# Side-chain requirements of an antibody Fv directed at a DUF2007 domain-containing protein

The target was a DUF2007 domain-containing protein from Bacillales, possibly a single domain of it: MGLFRMLFSKYKCLVYTAFGNEKYYKVINNLKEYGVSYETVSIRNPNLNANFARNNDLTQYDIYVKEEDKHKAQQAIHR

The starting binder was an antibody Fv, comprising heavy and light variable domains: VH: QVQLVQSGAEVKKPGASVKVSCKAFGYTDDPYHIHWVRQAPGQGLEWVGWILMNQGITNYAQKFQGRVTMTRDTSISTAYMELSRLRSDDTAVYYCARLKGPERRLAIWGQGTMVTVSS VL: DIQMTQSPSSVSASVGDRVTIACRASESISSYLNWYQQRPGKAPQLLIYAASSLESGVPSRFSGSGSGTDFTLTINSLQPEDFATYYCQQAYTSTYTFGGGTKLEIK

This is the structural model for those sequences.
Amino acid sequence: MGLFRMLFSKYKCLVYTAFGNEKYYKVINNLKEYGVSYETVSIRNPNLNANFARNNDLTQYDIYVKEEDKHKAQQAIHR
Amino acid sequence: QVQLVQSGAEVKKPGASVKVSCKAFGYTDDPYHIHWVRQAPGQGLEWVGWILMNQGITNYAQKFQGRVTMTRDTSISTAYMELSRLRSDDTAVYYCARLKGPERRLAIWGQGTMVTVSS
Amino acid sequence: DIQMTQSPSSVSASVGDRVTIACRASESISSYLNWYQQRPGKAPQLLIYAASSLESGVPSRFSGSGSGTDFTLTINSLQPEDFATYYCQQAYTSTYTFGGGTKLEIK
Repeated sequence: MGLFRMLFSKYKCLVYTAFGNEKYYKVINNLKEYGVSYETVSIRNPNLNANFARNNDLTQYDIYVKEEDKHKAQQAIHR
Repeated sequence: QVQLVQSGAEVKKPGASVKVSCKAFGYTDDPYHIHWVRQAPGQGLEWVGWILMNQGITNYAQKFQGRVTMTRDTSISTAYMELSRLRSDDTAVYYCARLKGPERRLAIWGQGTMVTVSS
Repeated sequence: DIQMTQSPSSVSASVGDRVTIACRASESISSYLNWYQQRPGKAPQLLIYAASSLESGVPSRFSGSGSGTDFTLTINSLQPEDFATYYCQQAYTSTYTFGGGTKLEIK
């Protein structure tokens, strides 16, 4: 998904920010299990030391859902 | 109608710390980033960092690494920025701002908190 | 780590003039460029996002253009309330950067 499509997309509700692929794939797998559609923005992160898990790459993943799905997405992510 | 309301002005001595609060009012039950931006008198805007309120994840500008700590209390929808080992060139207005949308824009700003560091 | 360079640092202009402000990024930021207006004593206000999109409530005399490294903000037919400082800001990376600002003064 490119920036232009995200700007005009229905996927406007940020539900999770992940640093690194392991956390990212865990979250999107949970969303898929709950049948929640999502869009991801991949963002370069020049800082290696976020104050949580060890960084394996510099990628920040911001995960967006439709407004009507936000509570379902939160349930999926936090189960 | 989201609003951001910040704590009042602070006067500090060099070497001290300051903790500024930013309380969100209105529709606040969604995950969101709060950014901190400062402005020294007569100077431009300088990005300090952000915190993601629901996760507590932070990211800081390299200049502030080791001196800034951003925290939050989700029960009162409040973000905090603490800056330690203050020096005179930390004198500035400190703003909080809420990130909006995948365009990653700072659409909603607090009123600013003046922090003065003087001996 | 992306440096944002604004030019000019100040400009004098009259009501009714057309003003153009430039912003250059040290590397490509695609269209992740935002413009803010700051009136004296006030917090910044968002004008333009994603290089060319007008924020809700912003007058149509403001327009933005550019992509990659070179961006412009244009104000057509200046009004008295437009005398302020303007900042560009990259949102391409997780760590944001502002330009140095352009002060627009009445001639």

In the starting model, the heavy chain covered the target's strand residues Leu14 to Thr17, Phe19, Ile43 and Tyr64, and reached Lys70 on a helix. The light chain met the target's helical Leu3 and Leu7 and the stretch from Arg44 to Pro46, and both chains touched target Gln60. Binder residues are labelled heavy or light, and numbering is sequential along each chain. All structures were modelled, and every binding effect is a prediction rather than a measurement.

Each round edited the incumbent, meaning the best design up to that point.

## Round 1. Light Glu27Tyr

With light Glu27Tyr, predicted binding weakened. The glutamate, in CDR-L1, had formed a salt bridge with target Arg44, whereas the variant could not be placed reliably on the target. Tyrosine carries no negative charge to pair with arginine, which probably accounted for the loss. The starting design remained the incumbent.

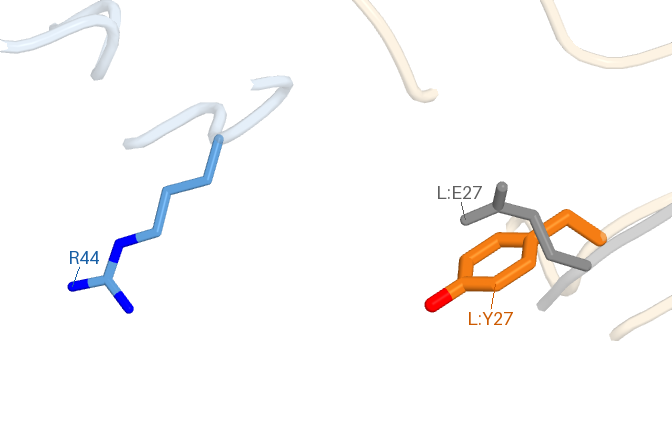
Light Glu27Tyr is shown beside target Arg44, with the old side chain in gray, the new one in orange and the target residue in blue. These views use one predicted model apiece and draw its polar contacts as dashes; only those that persist from model to model count as bonds in the text.

## Round 2. Heavy His33Gly

The sequence containing heavy His33Gly was predicted to bind the target more loosely and was set aside. The CDR-H1 histidine had made a hydrogen bond to target Thr17; the glycine variant gave no dependable binding geometry. Removing the side chain would forfeit that bond and might also leave a gap against the target's strands.

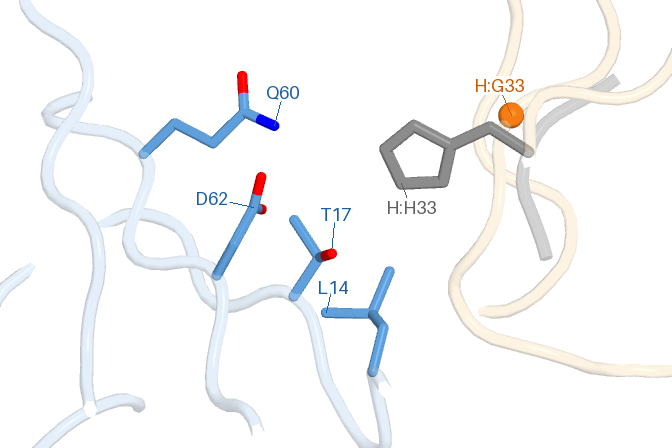
Heavy His33Gly is shown with target Leu14, Thr17, Gln60 and Asp62.

## Round 3. Light Tyr32Met

When light Tyr32Met was put into the binder, computed affinity fell, and the incumbent stood. The CDR-L1 tyrosine had rested against target Leu3, but the methionine's contacts were uncertain. Although methionine is hydrophobic, its flexible chain may have been a poor substitute for a broad, rigid ring against this helix.

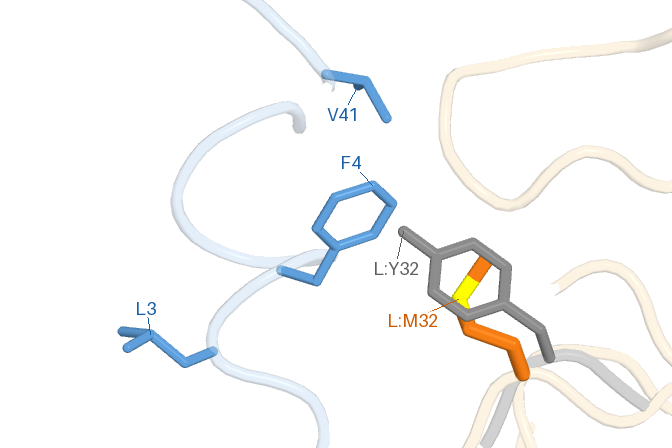
Light Tyr32Met is shown with target Leu3, Phe4 and Val41.

## Round 4. Light Ser94Thr

The predicted effect of light Ser94Thr on binding was strongly negative, and the edit was dropped. This CDR-L3 serine had lain against target Asn45, hydrogen-bonded to target Gln60 and shared a backbone hydrogen bond with target Arg44. No trustworthy complex emerged for the variant. Threonine keeps the hydroxyl but adds a methyl branch, which may have crowded a spot where the two backbones came close.

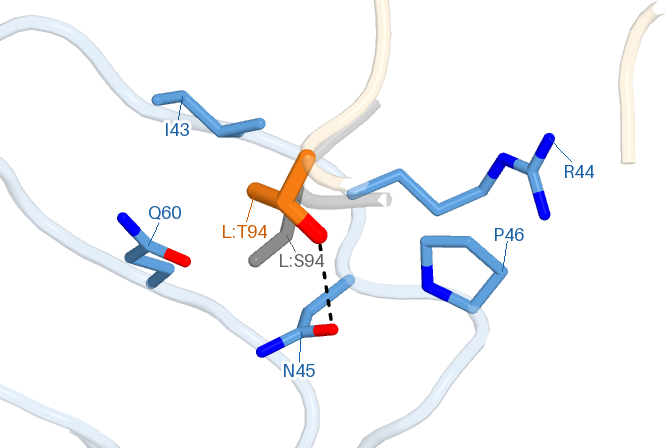
Light Ser94Thr is shown with target Ile43 to Pro46 and Gln60.

## Round 5. Heavy Leu52Thr

Modelled binding after heavy Leu52Thr was much weaker, so the leucine stayed. From CDR-H2 it had packed against target Thr17, while the variant's position on the target was unresolved. The shorter, more polar threonine plausibly failed to cover the same surface.

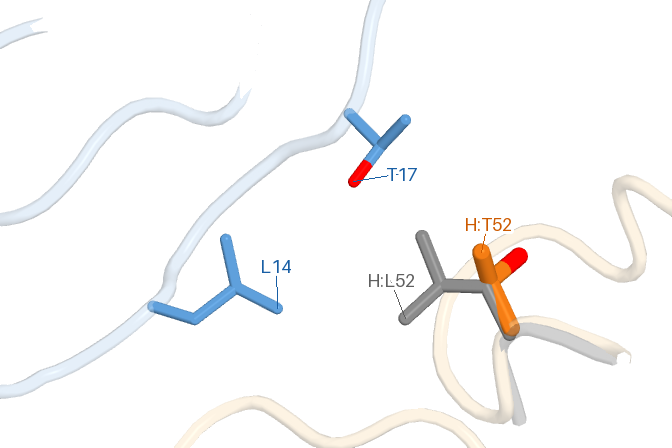
Heavy Leu52Thr is shown near target Leu14 and Thr17, with the variant superimposed on the incumbent's pose.

## Round 6. Heavy Gln55Glu + light Thr95Ser

Taken as a whole, the heavy Gln55Glu + light Thr95Ser variant was expected to bind far less tightly than the incumbent, and it was discarded. Heavy Gln55, in CDR-H2, had lain against target Tyr16 and Thr17 and hydrogen-bonded to the latter's backbone. Light Thr95, in CDR-L3, had touched target Pro46. Neither replacement could be located with confidence. One edit exchanged an amide for a charge and the other removed a methyl group, but the loss could not be assigned to either.

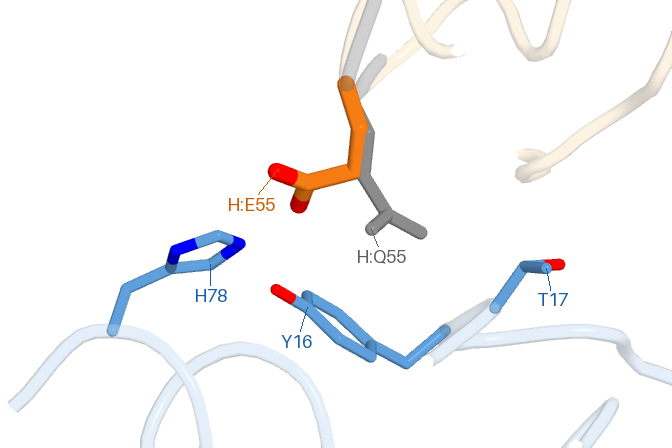
Heavy Gln55Glu is shown with target Tyr16, Thr17 and His78.

## Round 7. Heavy Gln55Asp

With heavy Gln55Asp, computed binding weakened, leaving the incumbent in place. The modelling did not settle on a complex. Aspartate is shorter than glutamine and lacks its hydrogen-bond donor, so it may have been unable to reproduce the contacts with target Tyr16 and the Thr17 backbone.

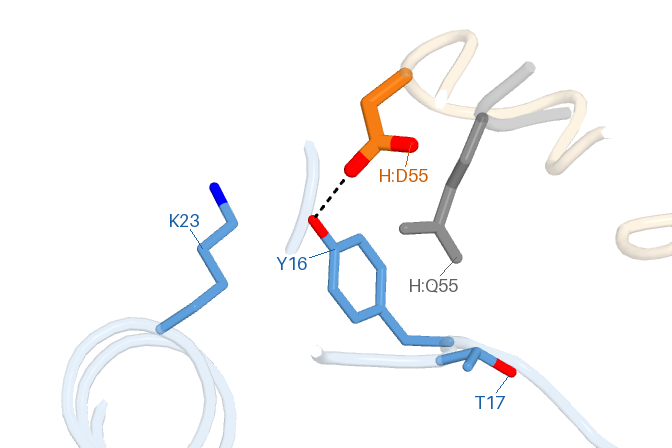
Heavy Gln55Asp is shown with target Tyr16, Thr17 and Lys23.

## Round 8. Light Tyr32Met + light Ser94Tyr

The sequence containing light Tyr32Met + light Ser94Tyr was predicted to bind far more loosely and was not kept. It replaced both the ring against target Leu3 and the serine engaging target Arg44, Asn45 and Gln60, and its own contacts remained undetermined. The methionine had already been unfavorable alone. The larger loss here suggested an added cost from tyrosine at light position 94, consistent with limited room there.

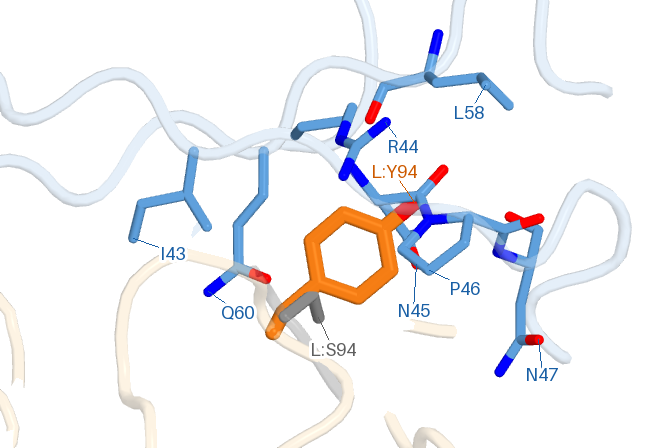
Light Ser94Tyr is shown among target Ile43 to Asn47, Leu58 and Gln60, with the variant superimposed on the incumbent's pose.

## Round 9. Heavy Gln55Leu

When heavy Gln55Leu was introduced, predicted affinity fell sharply, and the edit was rejected. No reliable arrangement of the partners was found. Leucine approaches glutamine in size but cannot hydrogen-bond through its side chain, suggesting that nonpolar bulk was insufficient beside target Tyr16 and Thr17.

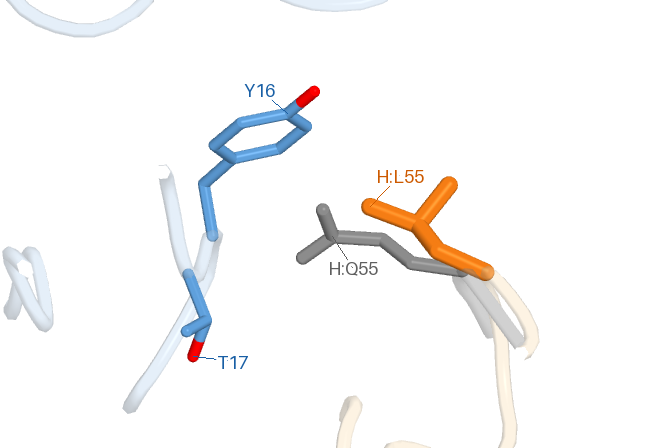
Heavy Gln55Leu is shown with target Tyr16 and Thr17.

## Round 10. Heavy Tyr27Asp

The computed effect of heavy Tyr27Asp on binding was roughly neutral, and the incumbent was retained. The CDR-H1 tyrosine had hydrogen-bonded to target Lys70, whereas the aspartate made no persistent contact. That bond apparently contributed little, perhaps because heavy Asp29 and Asp30 already formed salt bridges with the same lysine.

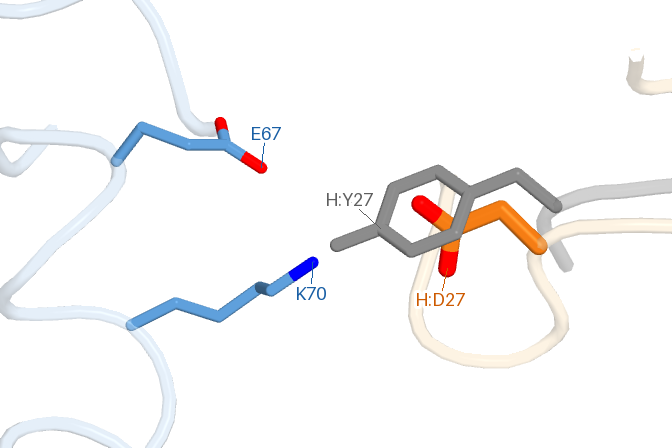
Heavy Tyr27Asp is shown with target Glu67 and Lys70.

## Round 11. Heavy Gln55Val

Predicted binding after heavy Gln55Val was much weaker, and the edit was not carried forward. The variant's placement was again doubtful. Short, branched and nonpolar, valine probably offered neither glutamine's reach toward target Tyr16 nor a replacement for its bond to the Thr17 backbone.

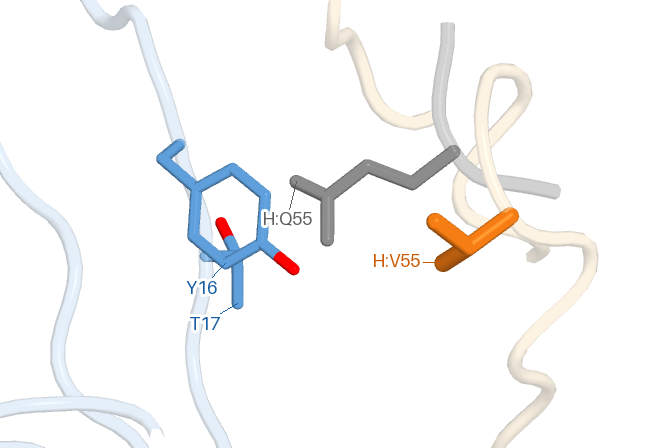
Heavy Gln55Val is shown with target Tyr16 and Thr17.

## Round 12. Heavy Arg104Lys

Taken alone, the heavy Arg104Lys variant was expected to bind much less tightly than the incumbent, which was still the starting design. The CDR-H3 arginine had lain against target Ile43; the lysine variant yielded no credible pose. Since the charge was conserved, arginine's length or flat guanidinium group seemed to matter, and it was retained.

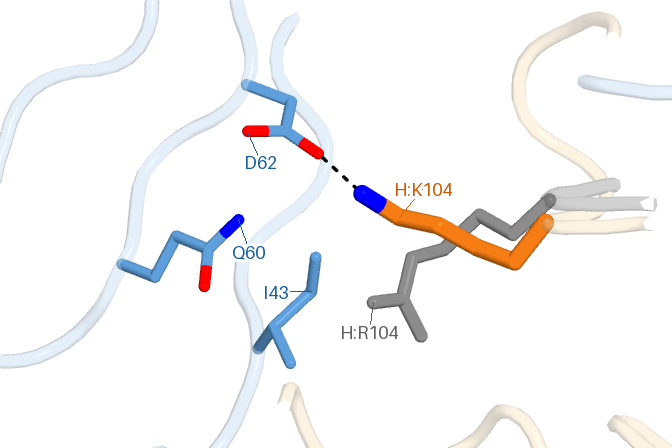
Heavy Arg104Lys is shown with target Ile43, Gln60 and Asp62.

## Round 13. Heavy Gln55Glu + light Tyr96Phe

With heavy Gln55Glu + light Tyr96Phe, predicted binding improved, and both edits entered the incumbent. Heavy Glu55 kept the packing against target Tyr16, gave up the contacts with target Thr17 and formed a hydrogen bond to target His78, a suitable partner for a carboxylate. Light position 96, in CDR-L3, had no lasting target contact before or after losing its hydroxyl. Elsewhere, heavy Glu103 gained contact with target Leu3.

The same glutamate had fared very poorly alongside light Thr95Ser, so the accompanying edit evidently mattered. Light Phe96 may have acted indirectly on loop shape, but the contacts did not explain its role, and neither edit was tested alone.

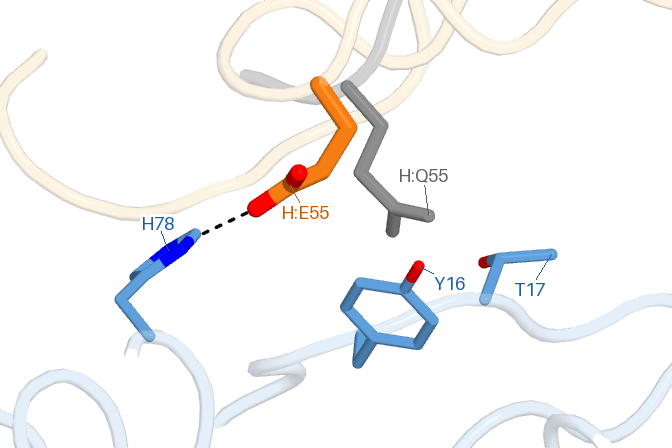
Heavy Gln55Glu is shown with target Tyr16, Thr17 and His78.

## Round 14. Light Tyr32Trp

The sequence containing light Tyr32Trp was predicted to bind more tightly and became the incumbent. Where tyrosine had touched target Leu3, tryptophan also reached target Met6 and Val41. Its larger ring system appeared to span a hydrophobic patch shared by helix and strand, which, together with the methionine result, suggested a preference for a broad aromatic face.

The CDR-H3 contacts shifted as well. Heavy Pro102 came against target Lys12, and heavy Glu103 formed a salt bridge with that lysine while losing its contact with target Leu3.

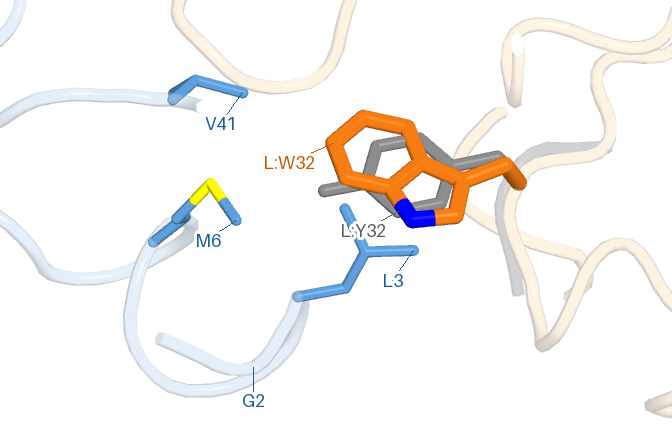
Light Tyr32Trp is shown with target Gly2, Leu3, Met6 and Val41.

## Round 15. Heavy His33Tyr

When heavy His33Tyr was put into the binder, computed affinity rose, and the edit was kept. Like histidine, tyrosine hydrogen-bonded to target Thr17, but it also bonded to target Gln60 and Asp62 and packed against target Leu14 and Asp62. A longer aromatic side chain with a hydroxyl tip seemed to suit this partly polar surface, where glycine had offered nothing.

The gain came although heavy Glu55 lost its contacts with target Tyr16 and His78, and heavy Ile57 no longer touched target Tyr16.

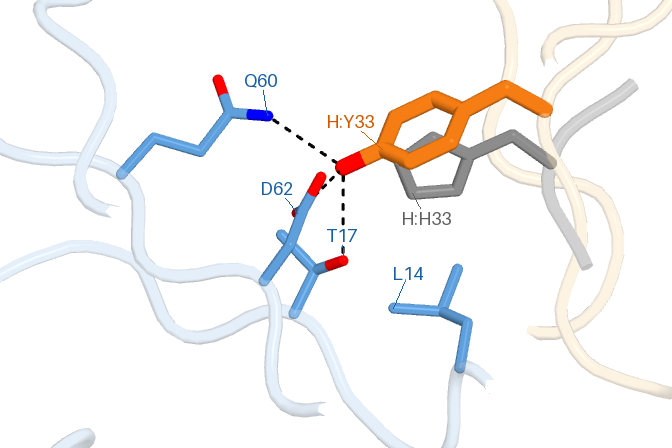
Heavy His33Tyr is shown with target Leu14, Thr17, Gln60 and Asp62.

## The resulting design

The best design overall carried heavy His33Tyr + heavy Gln55Glu + light Tyr32Trp + light Tyr96Phe. It was predicted to bind far better than the starting Fv, and its interface was modelled with confidence.

Its sequence was: VH: QVQLVQSGAEVKKPGASVKVSCKAFGYTDDPYYIHWVRQAPGQGLEWVGWILMNEGITNYAQKFQGRVTMTRDTSISTAYMELSRLRSDDTAVYYCARLKGPERRLAIWGQGTMVTVSS VL: DIQMTQSPSSVSASVGDRVTIACRASESISSWLNWYQQRPGKAPQLLIYAASSLESGVPSRFSGSGSGTDFTLTINSLQPEDFATYYCQQAYTSTFTFGGGTKLEIK

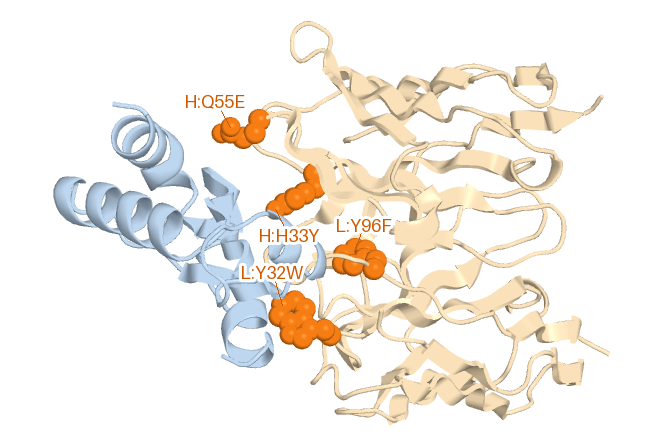
The whole final complex is shown with the target in pale blue, the binder in pale orange and the side chains that differ from the start as orange spheres.

## What the target asked of a binder

The predictions favored large aromatic side chains at two positions: tryptophan at light 32, over the hydrophobic target residues Leu3, Met6 and Val41, and tyrosine at heavy 33, among the polar target residues Thr17, Gln60 and Asp62. They also favored keeping the small light Ser94 beside the target backbone, the acidic light Glu27 opposite target Arg44, the nonpolar heavy Leu52 on target Thr17 and the long heavy Arg104 against target Ile43. Heavy Trp50 and Ile57 on target Phe19, and heavy Gly101 and Pro102 at target Tyr64, were also part of the interface but were never varied.

Heavy position 55 fared best with a long polar residue, although glutamate succeeded only in the company of light Phe96 and ended without a steady contact. Aspartate, leucine and valine were disfavored there. The predictions likewise argued against removing the rings at heavy 33 and light 32, enlarging light Ser94 or shortening heavy Leu52. Chemical similarity was no safeguard, since light Ser94Thr and heavy Arg104Lys both brought large predicted losses, while the more drastic heavy Tyr27Asp was tolerated.